# Reading a minibinder's interface with a TNase-like domain

Our target is a TNase-like domain-containing protein from Alphaproteobacteria: MQSRIEPTNKRNFFQKFLILLYFGFISINCVRANPITLEGLASAIDGDTIIINNYKIRLNGVSAPELSEEGGNEAKQAMQKILENKTIKCSLSGRKSYERYIGVCWIGAIDVGALIIMQGFARDCFRYSGGRYRALEPGPARYLPLPRYCLARTRRTN

Our starting design is an 86-residue minibinder: MTEVERLFEEAVRDGATLEAFLAFFEKVIRYVKESGRYSEDQVRQVEEVYRSFREFLDWFPANPGRLNVAGVRYLLDHIEEVLAAQ

Predicted structure:
Amino acid sequence: MQSRIEPTNKRNFFQKFLILLYFGFISINCVRANPITLEGLASAIDGDTIIINNYKIRLNGVSAPELSEEGGNEAKQAMQKILENKTIKCSLSGRKSYERYIGVCWIGAIDVGALIIMQGFARDCFRYSGGRYRALEPGPARYLPLPRYCLARTRRTN
Amino acid sequence: MTEVERLFEEAVRDGATLEAFLAFFEKVIRYVKESGRYSEDQVRQVEEVYRSFREFLDWFPANPGRLNVAGVRYLLDHIEEVLAAQ
Repeated sequence: MQSRIEPTNKRNFFQKFLILLYFGFISINCVRANPITLEGLASAIDGDTIIINNYKIRLNGVSAPELSEEGGNEAKQAMQKILENKTIKCSLSGRKSYERYIGVCWIGAIDVGALIIMQGFARDCFRYSGGRYRALEPGPARYLPLPRYCLARTRRTN
Repeated sequence: MTEVERLFEEAVRDGATLEAFLAFFEKVIRYVKESGRYSEDQVRQVEEVYRSFREFLDWFPANPGRLNVAGVRYLLDHIEEVLAAQ
């Protein structure tokens, strides 16, 4: 909470007035670091990456096979079917990786990552999802590759 | 246990059918509207979850006669997040 500065004639306070005036205009905004949102029609780049308005969005916590791997083309086609003729809304984390944003996307209230995983074309990427999608994986999805970066860093040594 | 969770468990006990989960969502919407505890924005967001469920019924595959309970639970969890965000 930023309070309005009460000016004083004391010389000691003058330099701090510039900082407090600046914060006074945006003080409430410091409480919420909302992600950037995008909305529009999307197309699949692959099973866990989509594009909206020329923005590439990597779905956070979702791992689909690479296009060069077995199941990769099937995962892309499934994602394209999910996105086809739908308005997609994405919340971006603000992180970028090689011109890709990391985000979570929805069609209405339905999480796109949840959809691709429930259909068996992708897996929960625990390190980044915290397990958000794990219960949605159908049994056959465990045959899909899971990159090592998706594993939890702390594993039991047994 | 929340009222929403209780209604979900009732739908599962009723066989986790399409009819059972449609009734679940309608009961949840009625509860949220009639309780007087939730904002109009919260009501609207819960109604959007129901609309999304109906639009994407083919995405909730299950054994014959049952819907994907884990998928509907994922929607329940979203509803509870919406209701807790007062």

The site on the target combines loop residues, Lys86 and the stretch from Ile107 to Asp111, with helical ones: Ile82, Ala114, Leu115, Met118, Gln119, Arg132, Tyr133, Ala135 and Leu136. The binder faces it with Val49, Ser52, Phe56, Trp59 and Phe60 from helix 3, and Tyr74 and Leu75 from helix 4.

All the structures and binding effects we discuss are computed, not measured. Each step alters the best design so far, which we call the reference, and is compared with it.

## The rim and the scaffold

We begin with the binder carrying N68M, which is predicted to bind far less well than the reference. Asn68 sits in a binder loop and only grazes the target's Met118. With methionine there, no reliable pose emerges. So faint a contact hardly explains the loss; perhaps asparagine helps shape the loop.

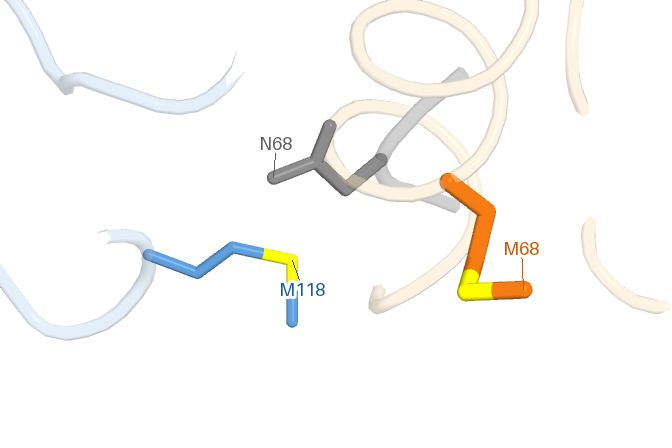
N68M near the target's Met118, with the variant laid onto the earlier pose, the old side chain gray, the new one orange and target residues blue. The close-ups each come from a single predicted structure, whose polar contacts are dashed; a bond that most other predictions lack is treated as absent in the text.

Next comes the binder with F56Y and L75V, a weaker predicted hit than the reference. Phe56 lies against the target's Lys86, Ile107 and Ile110; tyrosine keeps the first two but loses Ile110. The shorter Val75 also draws back from Ile110. Less cover for that hydrophobic side chain may be the cost, though we cannot divide the blame.

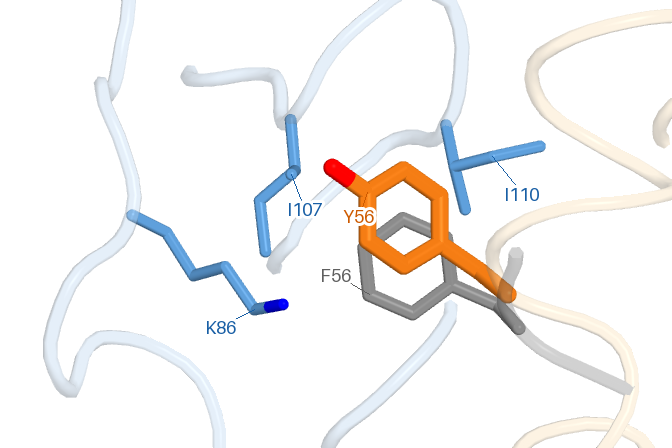
F56Y with the target's Lys86, Ile107 and Ile110.

L18E is predicted to improve binding. Position 18, in the binder's helix 2, makes no lasting contact with the target as either leucine or glutamate, so the contacts offer no explanation. An effect on the fold or overall charge is conceivable. We carry Glu18 forward in the new reference.

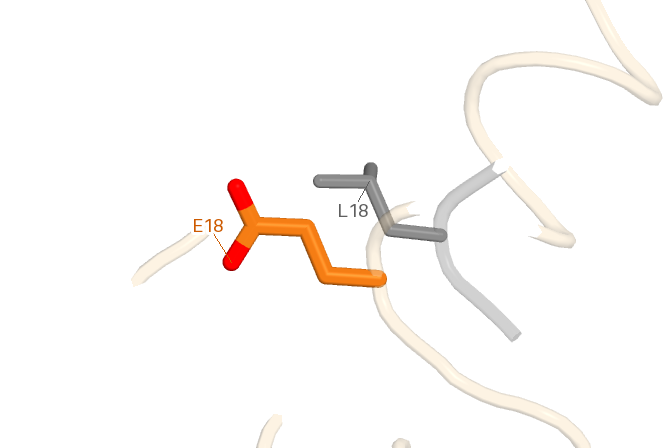
L18E, with no target residue close enough to be drawn.

## Helix 3 along the target loop

The prediction for S52Y places it far below the reference. The binder's Ser52 hydrogen-bonds to the backbone of the target's Ala109 and nestles against Ala109 and Ile110. Tyrosine gives up the bond, reaching Lys86, Ile107 and Ile110 instead, and the whole pose shifts. The binder's Val49 leaves Ala109, and Phe56 trades Lys86 and Ile107 for Gln119. The ring seems too large for the serine's place.

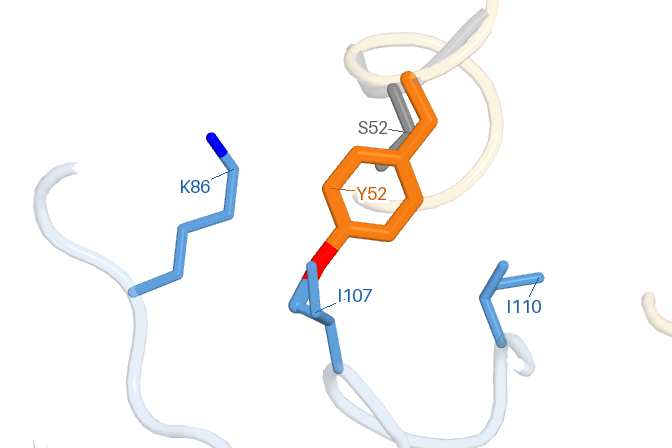
S52Y with the target's Lys86, Ile107 and Ile110, the old binder laid onto the new pose.

Now we make the change V49F, and the expected outcome is a steep decline in binding. Val49 rests on the target's Ala109, whereas the phenylalanine variant finds no dependable pose. There may be little room for a ring so close to the loop.

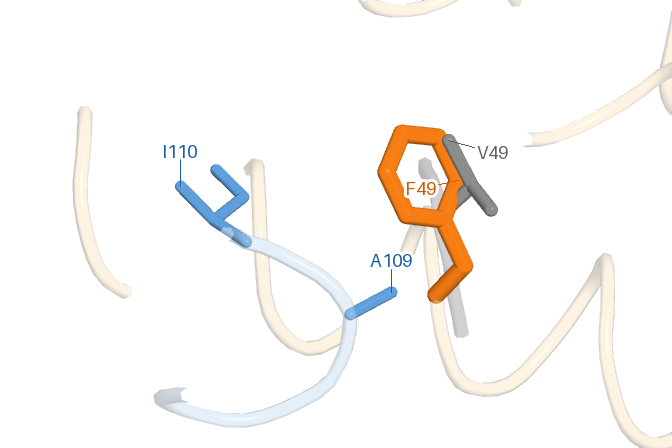
V49F by the target's Ala109 and Ile110, with the variant laid onto the earlier pose.

## Position 74 and the middle of helix 3

Here is the binder carrying Y74F, which outperforms the reference in predicted binding. Tyr74, on helix 4, hydrogen-bonds to the target's Asp111 and lies against Asp111, Ala114, Arg132 and Leu136. Phenylalanine cannot make that bond, but keeps those neighbours and also meets Tyr133. Elsewhere, a backbone hydrogen bond between the binder's Trp59 and the target's Gln119 disappears.

Why might losing hydrogen bonds help? A hydroxyl must shed water to enter an interface, and its new bond may not repay that cost. Phe74 joins the reference.

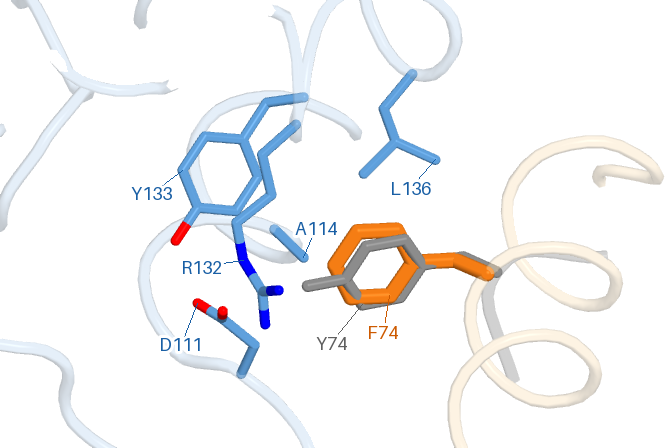
Y74F among the target's Asp111, Ala114, Arg132, Tyr133 and Leu136.

The binder with S52T is a weaker predicted hit than the reference. Threonine keeps the bond to the target's Ala109 backbone and the contacts with Ala109 and Ile110. The binder even gains contacts elsewhere, including the Trp59 bond to Gln119. These do not explain the decline, though the extra methyl may be awkward in a tight spot.

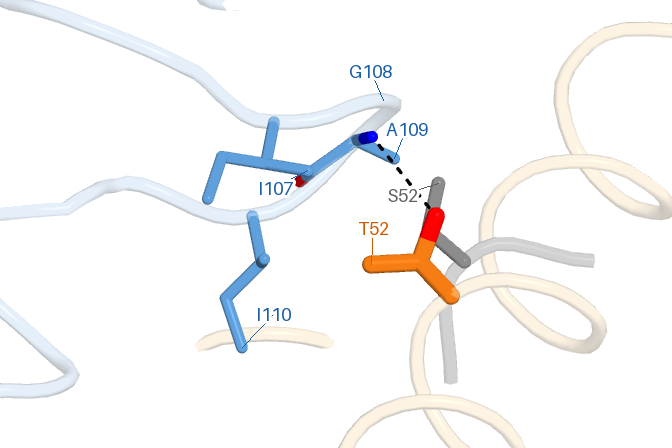
S52T beside the target loop from Ile107 to Ile110.

F74H is expected to impair binding. Histidine still meets the target's Ala114, Arg132 and Tyr133, but loses Asp111 and Leu136. A smaller, more polar ring appears to fill this partly hydrophobic patch less well.

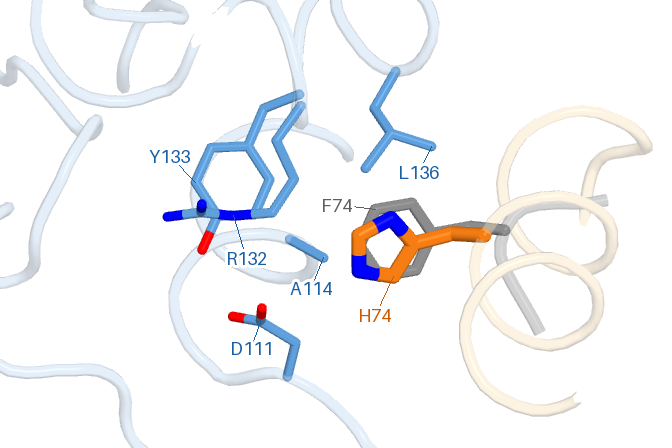
F74H with the target's Asp111, Ala114, Arg132, Tyr133 and Leu136.

Taken together, V28A and F56N are predicted to lift the binder above the reference. Position 28, in helix 2, stays clear of the target before and after. Phe56, which in this reference leans on the target's Leu115, gives way to an asparagine that hydrogen-bonds to Lys86 and touches Ile110. The binder's Phe60 picks up Ile110 as Leu75 loosens its hold there.

An amide oxygen suits a lysine partner, so that is a tempting explanation, but neither change is tested alone. Both go into the reference.

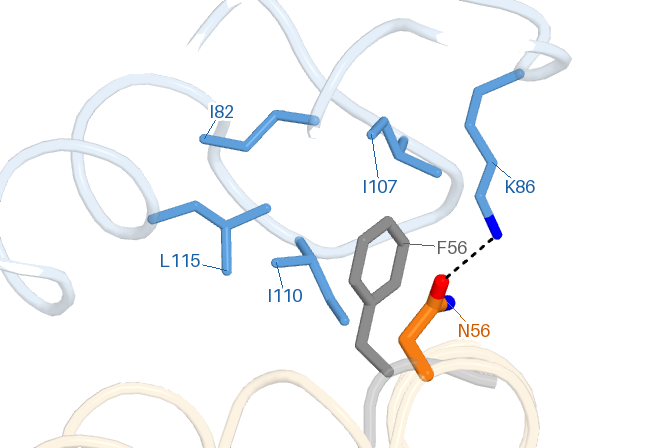
F56N with the target's Ile82, Lys86, Ile107, Ile110 and Leu115.

We then introduce S52N with W59V, and computed binding falls sharply. Asn52 keeps the bond to the target's Ala109 backbone, while its other contacts move from Ala109 and Ile110 to Gly108 and Ile110. Trp59 spans the target's Ile82 and Leu115; valine reaches only Leu115. Crowding at one position and a hollow at the other could both contribute.

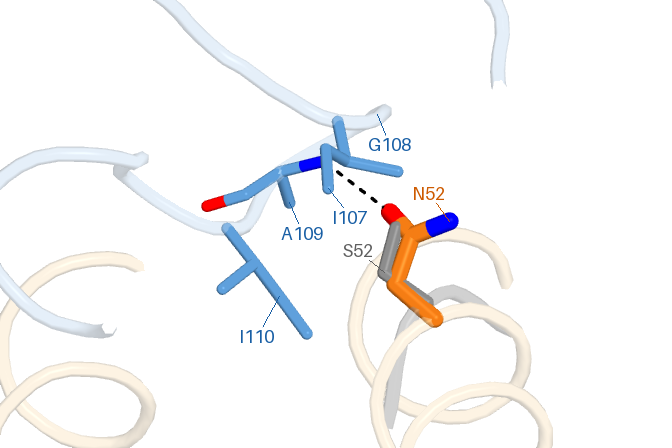
S52N beside the target's Ile107, Gly108, Ala109 and Ile110.

## The hydrophobic face of helices 3 and 4

The binder carrying F60L and L75E is expected to fall well short of the reference. Phe60 bridges the target's Ile110 and Met118, and Leu75 just brushes Ala109 and Ile110. The variant has no convincing pose. Shrinking the ring or placing a charge beside hydrophobic residues could each be responsible.

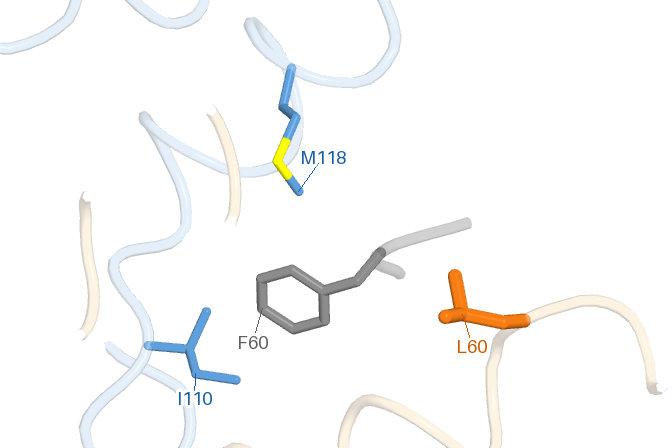
F60L by the target's Ile110 and Met118, with the variant laid onto the earlier pose.

With F74L, we get a weaker predicted hit than the reference. Of the target residues around the ring, leucine retains only Arg132, and a new contact between the binder's Ala70 and the target's Ala135 does not make up for it. Being hydrophobic is apparently not enough here; the broad, flat shape seems to matter too.

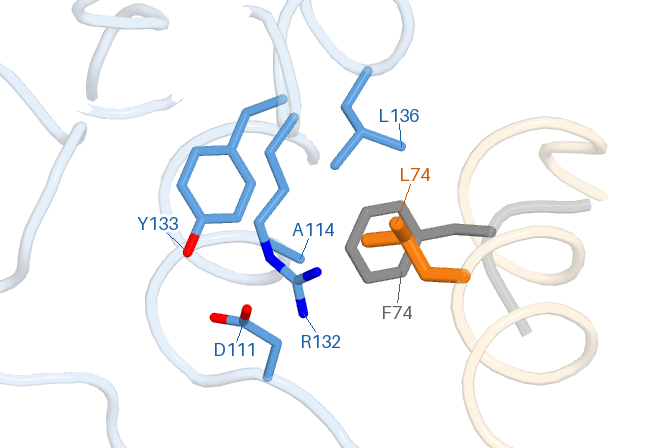
F74L with the target's Asp111, Ala114, Arg132, Tyr133 and Leu136.

L75F is predicted to impair binding severely. Leucine's light touch on the target's Ala109 and Ile110 is replaced by no consistent contact, and the binder's Trp59 swaps Ile82 for Ile110. Losing so little directly is unlikely to explain it, so the ring may disturb how the binder's helices fit together.

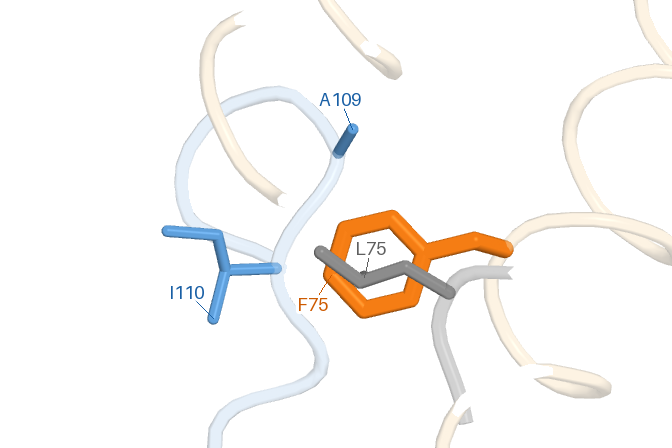
L75F near the target's Ala109 and Ile110.

Modelling F53W together with F60M puts the binder far beneath the reference. Its position 53 only skims the target's Ile110 with either ring. Met60 keeps Met118 but loses Ile110, while the binder's Leu67 and Ala70 gain Leu136 and Ala135. The broken bridge may matter, as may tryptophan's bulk; this step cannot separate them.

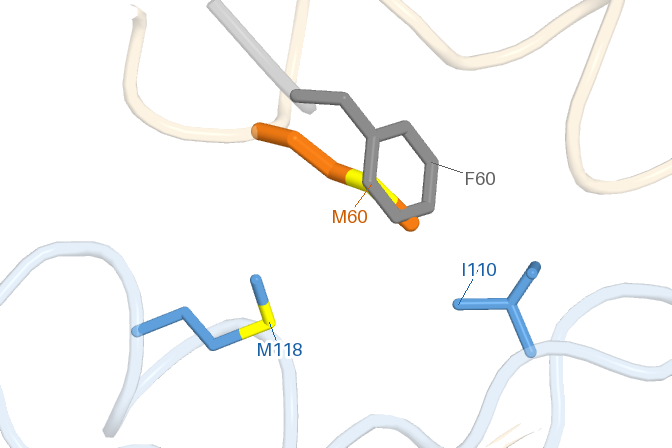
F60M with the target's Ile110 and Met118.

## Helix 3 from Val49 to Phe60

The next change is V49M, and the predicted result is a large drop in binding. Methionine touches the target's Ala109 just as valine does, and the binder's Trp59 adds Ile107 and Ile110. The contacts do not account for the drop, but alongside V49F it suggests that this position needs a compact side chain.

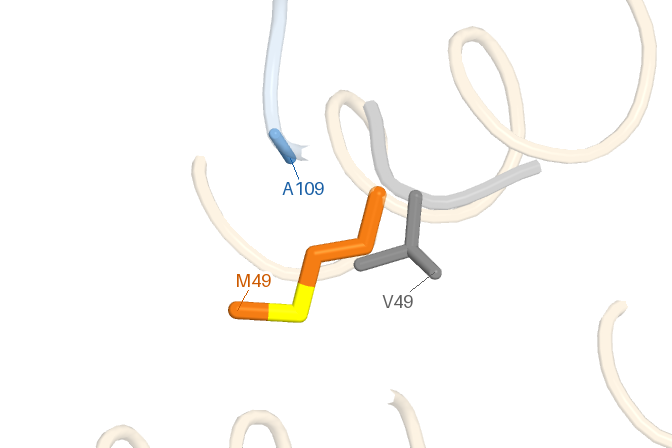
V49M against the target's Ala109.

Consider the binder carrying S52Q, which badly underperforms the reference in the prediction. Glutamine hydrogen-bonds to the target backbone at both Ile107 and Ala109, yet loses serine's close fit against Ala109 and Ile110. The binder's Asn56 and Phe60 also let go of Ile110, and Trp59 moves there from Ile82. The longer side chain seems to buy its extra bond by unseating the helix.

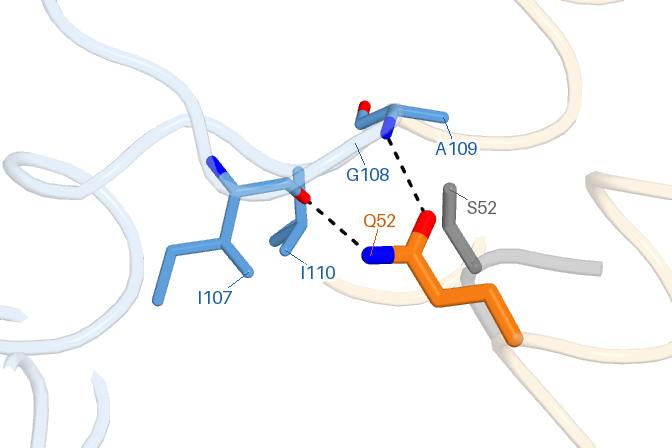
S52Q beside the target loop from Ile107 to Ile110.

The binder with F60M alone is a weaker computed hit than the reference. Methionine loses the target's Ile110 and scarcely reaches Met118. The binder's Leu75 closes in on Ile110, but Trp59 loses Ile82. A flexible chain seems a poor substitute for the ring. The decline is milder than with F53W present, suggesting that the tryptophan adds a cost of its own.

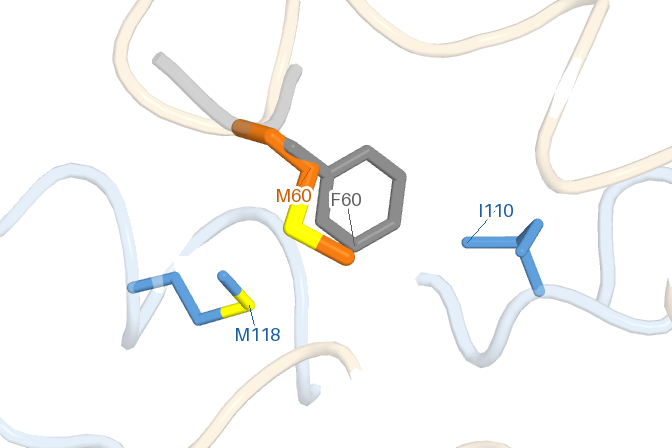
F60M, as a single change, with the target's Ile110 and Met118.

S52Y, now made in the current reference, is expected to weaken binding greatly. Where serine bonds to the target's Ala109 backbone, tyrosine this time leaves us without a trustworthy pose. That agrees with the other substitutions here, all larger than serine and all predicted to bind less well.

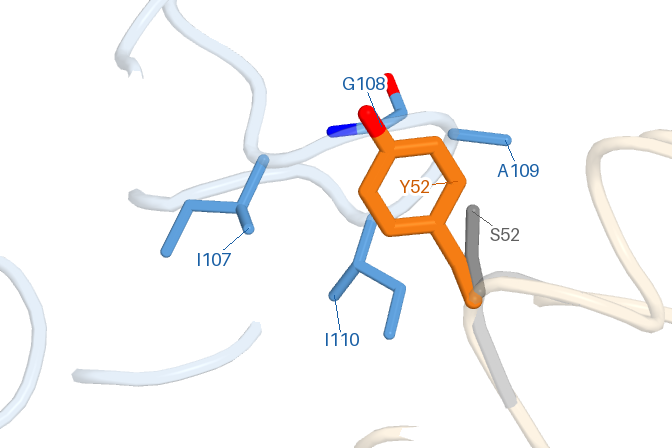
S52Y by the target loop from Ile107 to Ile110, with the variant laid onto the earlier pose.

## What this target wants

The best design carries L18E, V28A, F56N and Y74F: MTEVERLFEEAVRDGATEEAFLAFFEKAIRYVKESGRYSEDQVRQVEEVYRSFRENLDWFPANPGRLNVAGVRFLLDHIEEVLAAQ

It is predicted to bind far better than the start, and its interface is modelled with confidence.

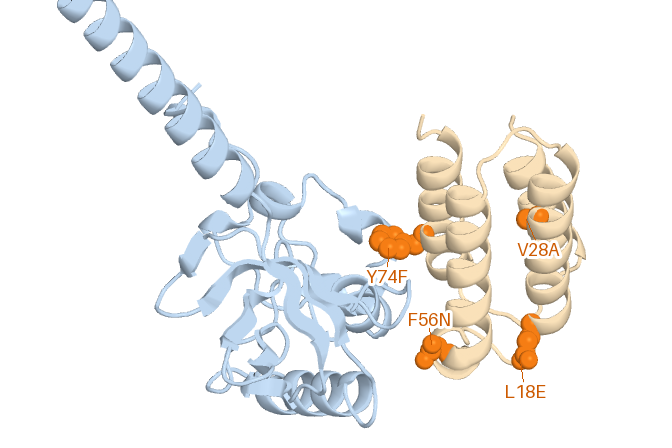
The final complex, with the target pale blue, the binder pale orange and the side chains that differ from the start as orange spheres.

Against the target's loop, the predictions favor small binder side chains: valine at 49 on Ala109, and serine at 52 bonding to that residue's backbone. Further along, they favor phenylalanine at 60, bridging Ile110 and Met118, and at 74, where a nonpolar ring covers Asp111, Ala114, Arg132, Tyr133 and Leu136.

The best design also has Asn56 bonding to the target's Lys86 and Trp59 spanning Ile82 and Leu115, though both positions are only ever changed alongside another. Away from the interface, Glu18 is favored for reasons the contacts do not reveal, and Ala28 has no separate test.

The predictions argue against added bulk at binder positions 49, 52 and 75, against giving up the phenylalanine ring at 60 or 74, and against methionine at 68. On this surface, they favor a close fit over an extra hydrogen bond.